# Substitutions in a minibinder against Babesia trafficking particle complex subunit 2

How does a binder cover nonpolar surface without stranding the polar groups around it? This site on trafficking particle complex subunit 2, from Babesia, lies across a helix and neighbouring strands, where leucines, alanines and aromatic rings mingle with hydroxyls, carboxylates and exposed backbone. Burying the nonpolar groups is generally favorable, but a polar group that loses its water needs a new partner.

Target sequence: MASENNSVVYIAVIGEQRELIVSRAFGNADEAQLQLSAYAAMDVIQEKMVIQHYSATPGEQSDPYLGFITPTLLGEEFYKVHAYMAATGFTIIAIFDEHDAPLESIRQLFEKIHILFANTMCNPFMSMKFHSPRFYAGLEKIASEFTTSH

The starting design is a helical minibinder of 94 residues: HSEREERERVSREASEVKERLERAIRRLEEERRRREGSGEDARRDEQYLSFFRKLLKRLREYAKAGDYELVRDFIEFAKGLFRLDEEYERERRQ

Predicted starting complex, target first:
Amino acid sequence: MASENNSVVYIAVIGEQRELIVSRAFGNADEAQLQLSAYAAMDVIQEKMVIQHYSATPGEQSDPYLGFITPTLLGEEFYKVHAYMAATGFTIIAIFDEHDAPLESIRQLFEKIHILFANTMCNPFMSMKFHSPRFYAGLEKIASEFTTSH
Amino acid sequence: HSEREERERVSREASEVKERLERAIRRLEEERRRREGSGEDARRDEQYLSFFRKLLKRLREYAKAGDYELVRDFIEFAKGLFRLDEEYERERRQ
């Protein structure tokens, strides 16, 4: 099961108090630097949320996909930080390599992560549920499918 | 007119960020040496040095190339890193 590098290199879910709930790097990526990149983007994410809130038409739901937030650098490579804000207040962050992907593909990636996260949250079982092999396999499948779909 | 004003604004902000990066790099190099000499963990210093050095190089390259959109994006990333670094330094001094 040797895998090539995923075009998604990192997924994180950050709670309302900025607590790190999910942190998963893929391939050979440096998770510590990716985690720092995600947190560095949080101020821009919150600014975009405020702007969307002010721009919302009464009765319309805000688009949870916030789009591109900031670049980041890993080694010599340029990466792109994107974000998605769940209605529950959790921030989902995904970091992509430099290749452009269709925005609809990126949106679908976030929607799959959100569903996996929400289903896992509904599990009353374990405080470590977001660190389980089953959860990690779910994230890996989502990231792998995104990479091969374009 | 407004495009020229925007480029001038981004240039000024990039210069300010460049100076902050240079100061942060010098501080982190000194702190890393101090921690390594005393047997303390310097991995955080190395992590921030890695980002700040690469960011400084890229900011200079994109500014020279006139890629003002990329310069603006990297300025925002740098600001996020500065805030995280300053928060850590504040907590450490307590």

All structures and binding effects here are computed rather than measured, and may be mistaken. The binder meets the target through helices 2 and 3. Each trial is compared with the reference, the best design so far.

## Trial 1: Q47Y/L70I

Q47Y/L70I ranks far lower than the reference and is dropped. On binder helix 2, Q47 hydrogen bonds to the backbone of target A32 and rests against L36, while L70 on helix 3 grazes target F78. The variant cannot be placed reliably, so its contacts are unknown. Tyrosine may be too bulky, or branched isoleucine may suit the helix less well.

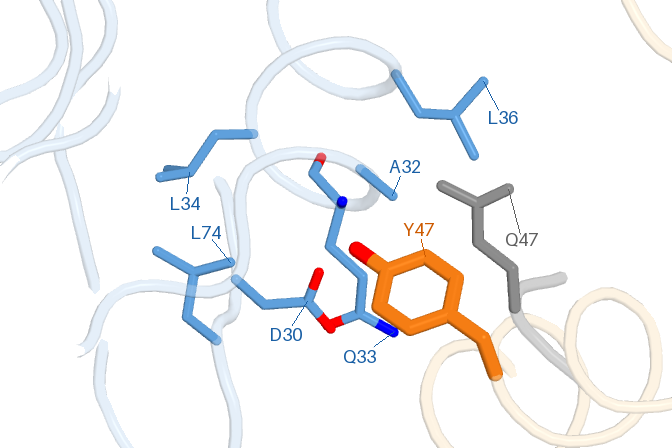
Q47Y overlaid on the reference pose near target A32, Q33 and L36, with the old side chain gray, the new one orange and target residues blue. In every panel, a dashed line is a polar contact in that particular model; the discussion ignores those that don't recur across predictions.

## Trial 2: K57R/F77Y

K57R/F77Y is predicted to weaken binding greatly, so the reference stays. Binder K57 on helix 2 only brushes target E76, whereas F77 on helix 3 nestles among target S37, A40, T70 and T72. No dependable pose emerges to explain the loss, and neither substitution can be blamed alone.

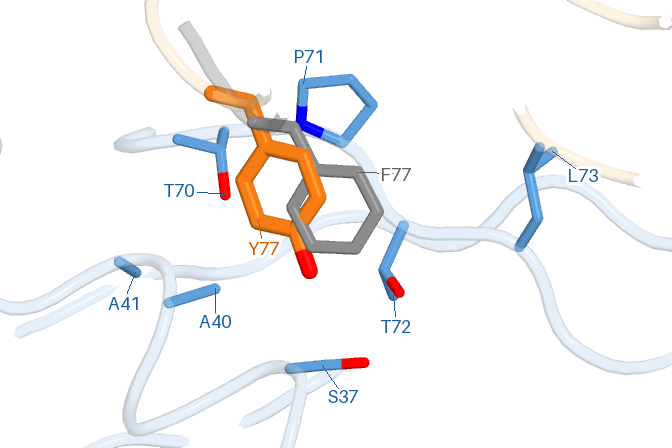
F77Y overlaid on the reference pose, with target S37, A40, T70 and T72.

## Trial 3: R58T/F74R

With R58T/F74R, the design ranks far lower and is discarded. Binder R58 on helix 2 lies against target L73 and hydrogen bonds to the E76 backbone. Binder F74 on helix 3 covers target P71, L73 and F78. The variant's placement is uncertain, but threonine probably lacks arginine's reach, and a charge at 74 would be costly to bury on that nonpolar patch.

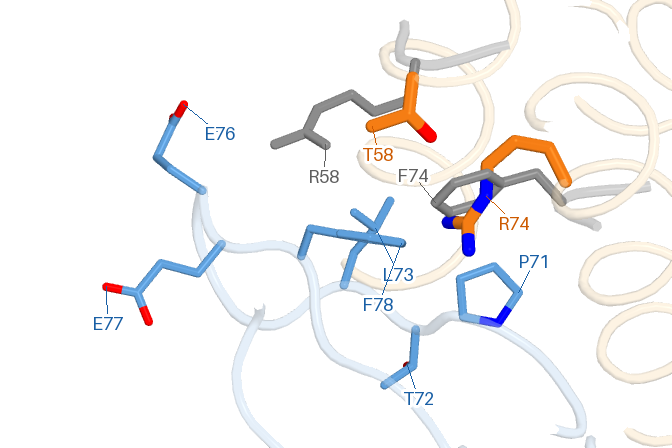
R58T/F74R superimposed on the reference pose beside target P71, L73, E76 and F78.

## Trial 4: R58Y/R83A

R58Y/R83A sharply weakens predicted binding and is not kept. It removes two binder arginines: R58, which bonds to the target E76 backbone, and R83 on helix 3, which forms a salt bridge with target D43. Alanine cannot replace that bridge, and tyrosine may be too rigid to reach the backbone. Without a reliable pose, both explanations remain inferences.

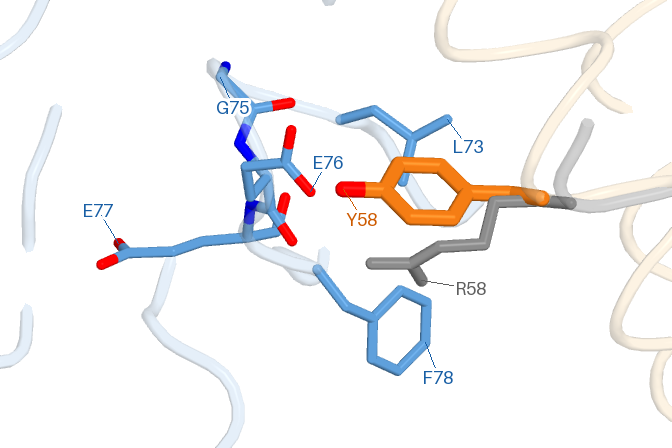
R58Y overlaid on the reference pose near target L73, E76 and F78.

## Trial 5: S50P/F51Y

S50P/F51Y ranks far below the reference, which is retained. On helix 2, binder S50 skims target Q33, and F51 leans on target Q33 and L36. The new contacts cannot be assigned with confidence. Proline lacks the backbone NH that a helix uses for hydrogen bonding, making distortion plausible, though the tyrosine may also contribute.

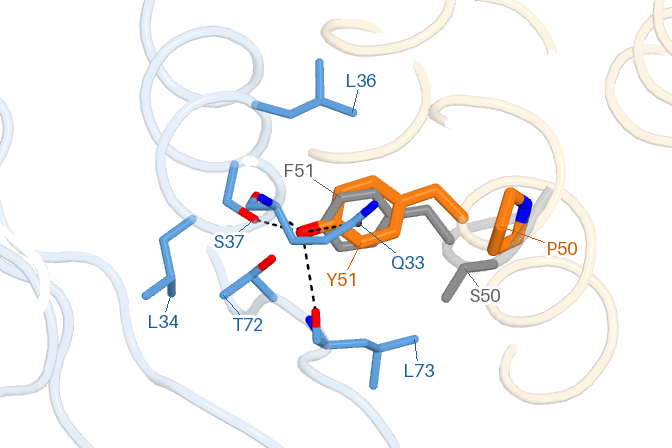
S50P/F51Y with target Q33, L36 and L73.

## Trial 6: L55V/F77I

L55V/F77I is predicted to weaken binding substantially and is set aside. In the reference, binder L55 on helix 2 lightly touches target L73, and F77 sits between the target's helix and strand. The variant docks differently: I77 meets target F68, F78 and K80, and V55 has no consistent partner. The smaller, branched side chains may fill the original site too poorly to hold the pose.

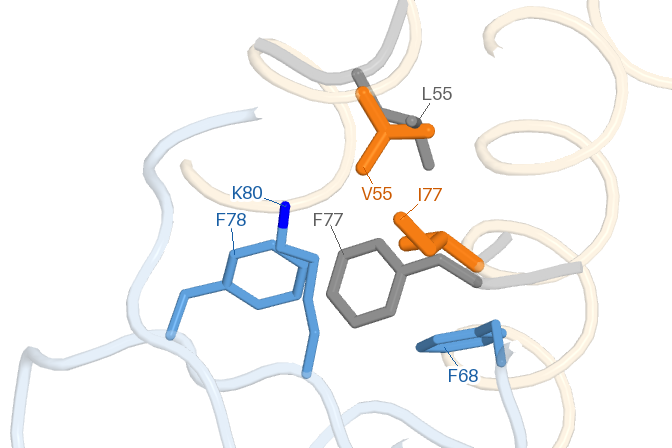
L55V/F77I near target F68, F78 and K80, with the old binder superimposed on the new pose.

## Trial 7: K54G/R58V

K54G/R58V ranks much lower, leaving the starting design as the reference. Binder K54 and R58 reach from helix 2 to the target loop at G75 and E76. No trustworthy pose is found for the variant. Neither replacement offers a long side chain, so the loop may be out of reach, and glycine may also loosen the helix.

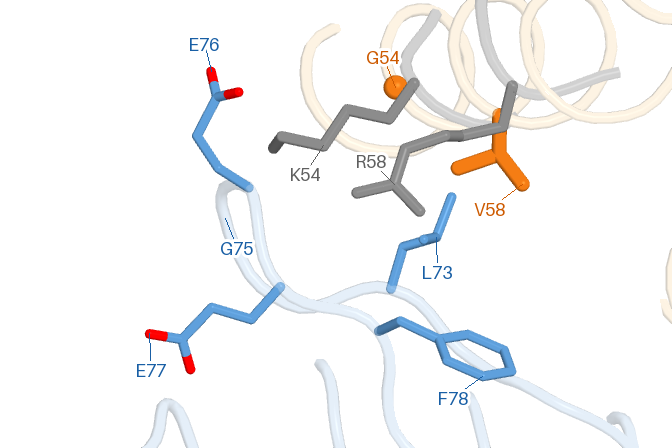
K54G/R58V overlaid on the reference pose beside target L73, G75 and E76.

## Trial 8: S50D/F51Q

S50D/F51Q ranks higher and becomes the reference. Binder D50, like the serine, only grazes target Q33. Position 51 trades ring packing against target Q33 and L36 for hydrogen bonds to Q33 and the L73 backbone, and binder K54 gains a bond to the target G75 backbone. Glutamine's amide can both donate and accept hydrogen bonds, which may suit this polar gap, although its effect is not separated from that of D50.

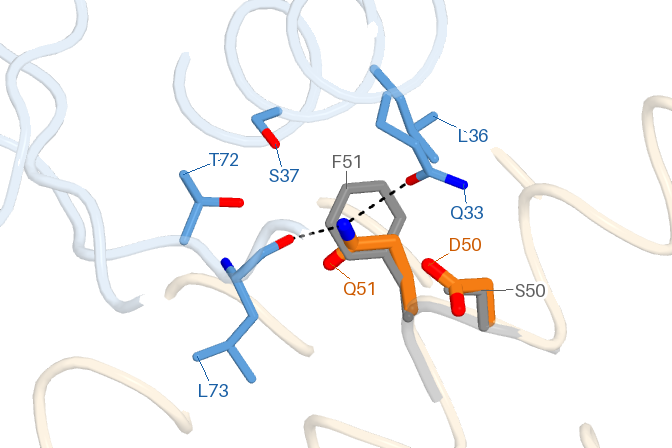
S50D/F51Q with target Q33, L36 and L73.

## Trial 9: F77Y/Y88H

F77Y/Y88H is predicted to strengthen binding, and both substitutions carry forward. Binder Y77 keeps the packing of phenylalanine and adds hydrogen bonds to target S37 and T72, while binder Q51 loses its bond to target Q33. Position 88 on helix 3 makes no lasting target contact before or after.

A ring bearing a hydroxyl plausibly suits a pocket lined with serine and threonine. Yet F77Y also appears in the large loss of trial 2, so the accompanying substitution or the new residues at 50 and 51 appear to matter.

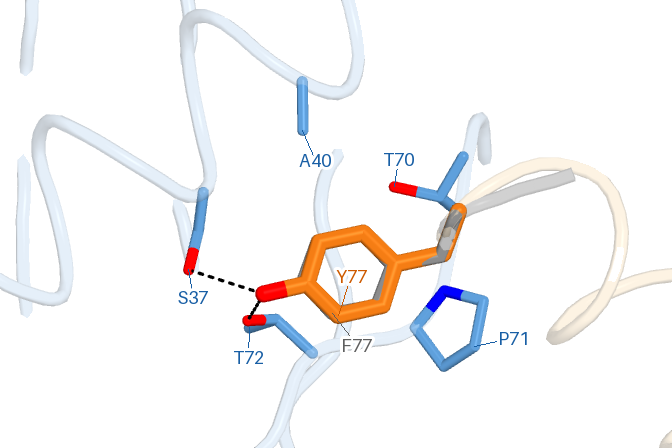
F77Y among target S37, A40, T70 and T72.

## Trial 10: G80P/L84Q

G80P/L84Q ranks far lower and is dropped. On helix 3, binder G80 just reaches target A40, and L84 covers target Y39 and A40. The variant has no reliable placement. Proline could kink this helix, and glutamine would bring a polar amide to a largely nonpolar contact.

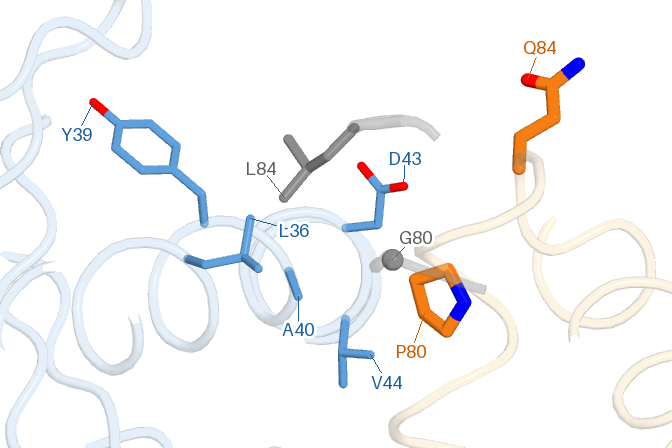
G80P/L84Q overlaid on the reference pose near target Y39, A40 and D43.

## Trial 11: K54N/R83H

K54N/R83H leaves predicted binding about the same, and the reference stands. Binder N54 keeps the bond to the target G75 backbone but loses contact with L73. Binder H83 hydrogen bonds to target D43, giving up arginine's salt bridge, its bond to the target Y39 backbone and its proximity to positively charged target R18. Elsewhere, binder Q47 and Q51 gain bonds to target Q33, and binder K57 forms a salt bridge with target E76. Gains and losses may roughly cancel.

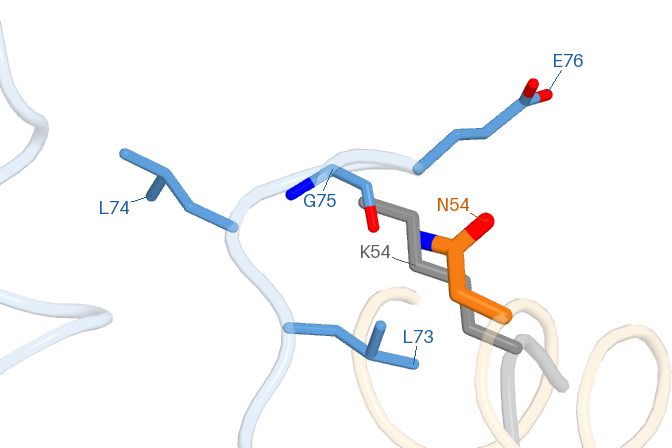
K54N beside target L73, G75 and E76.

## Trial 12: D73F/Y77S

Predicted binding weakens greatly with D73F/Y77S, which is discarded. Binder D73 on helix 3 lies against target F68 and P71, and Y77 fills its pocket while bonding to target S37 and T72. The new pose is uncertain. Serine keeps a hydroxyl but probably cannot fill the space or reach those partners, and phenylalanine may crowd position 73.

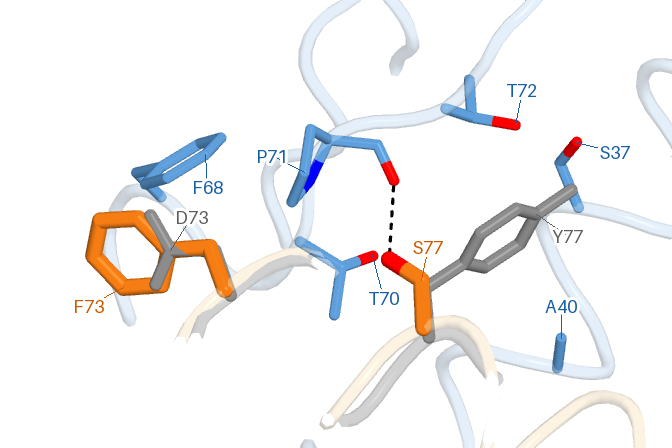
D73F/Y77S with target S37, F68, P71 and T72.

## Trial 13: K54D/L55V

K54D/L55V ranks far lower and is not adopted. Binder D54 packs less against target G75 but still bonds to its backbone and touches L73, and V55 grazes target L73 as leucine does. Binder Q51 and K57 even gain interactions, so the contacts do not explain the loss. A negative charge near target E76 may be unfavorable, or valine may destabilize helix 2.

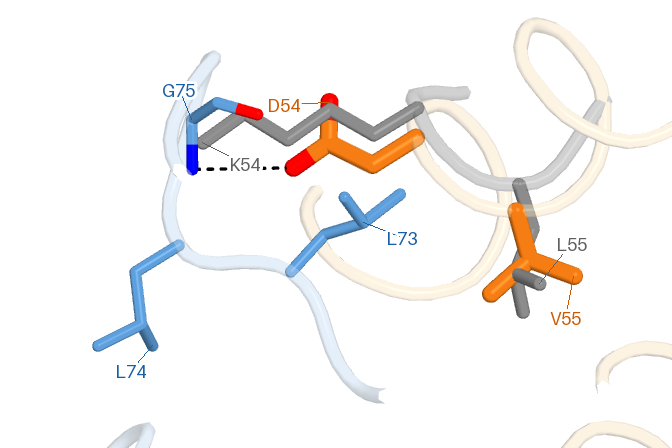
K54D/L55V beside target L73, L74 and G75.

## Trial 14: D50F/F74V

D50F/F74V is predicted to weaken binding severely, so the reference holds. Binder D50 loses its light contact with target Q33, and position 74 leaves target P71, L73 and F78. The binder shifts to another pose, in which neither new residue steadily touches the target. Valine may be too small to anchor that patch, though F50 could also drive the shift.

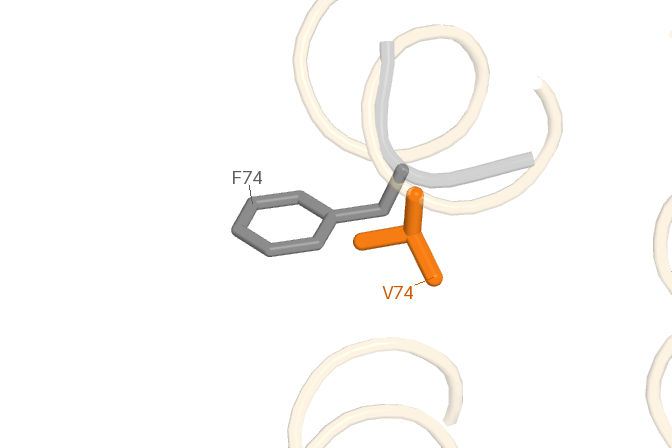
F74V with the old binder superimposed on the new pose and no target residue near enough to draw.

## Trial 15: Q47L/G80A

Q47L/G80A ranks higher and is carried forward. Binder L47 packs against target A32 and Q33, replacing glutamine's backbone bond and L36 contact. Binder A80 rests on target A40 and D43, where glycine hardly reaches. Better nonpolar packing and alanine's preference for helices are both plausible causes.

Elsewhere, binder R83 gains contact with target E47, and binder E76 no longer sits close to that like charge. Binder Y77 loses its bond to target S37, and binder L81 its contact with target A40.

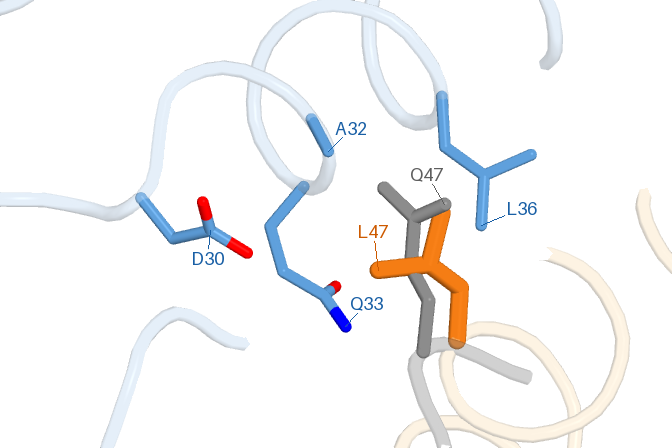
Q47L near target A32, Q33 and L36.

## The final design: Q47L/S50D/F51Q/F77Y/G80A/Y88H

The design from trial 15 is the best overall. It ranks far higher than the start, and its interface is predicted with confidence.

Final sequence: HSEREERERVSREASEVKERLERAIRRLEEERRRREGSGEDARRDELYLDQFRKLLKRLREYAKAGDYELVRDFIEYAKALFRLDEEHERERRQ

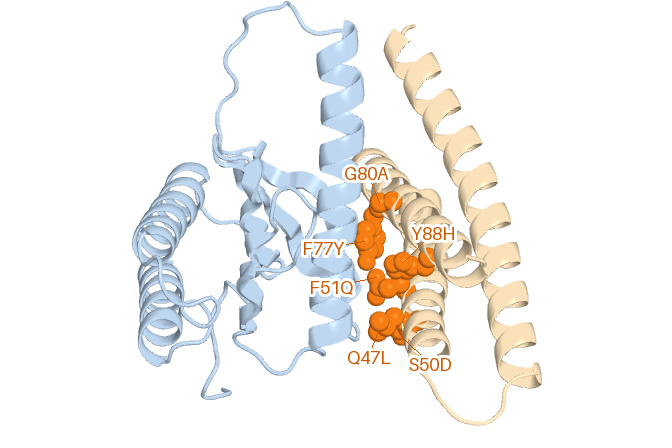
The final complex, with the target pale blue, the binder pale orange and side chains that differ from the start as orange spheres.

## What this target wants from a binder

The predictions favor a nonpolar core on helix 3: F74 over target P71, L73 and F78, and an aromatic ring at 77, where tyrosine also bonds to target T72. Small A80 and the leucines at 81 and 84 cover the target helix, joined by L47 and Y48 from helix 2.

Around this core, they favor polar side chains with partners within reach. Binder Q51, K54 and R58 bond to the target backbone at L73, G75 and E76, while binder D50 meets target Q33 and binder R83 pairs with target D43. Asparagine at 54 and histidine at 83 are tolerated together.

They disfavor designs that put proline in the interface helices, remove the ring at 74 or 77, replace R58, or carry valine at 55 or glycine or aspartate at 54. Because every trial changes two residues, each preference at a single position remains an inference.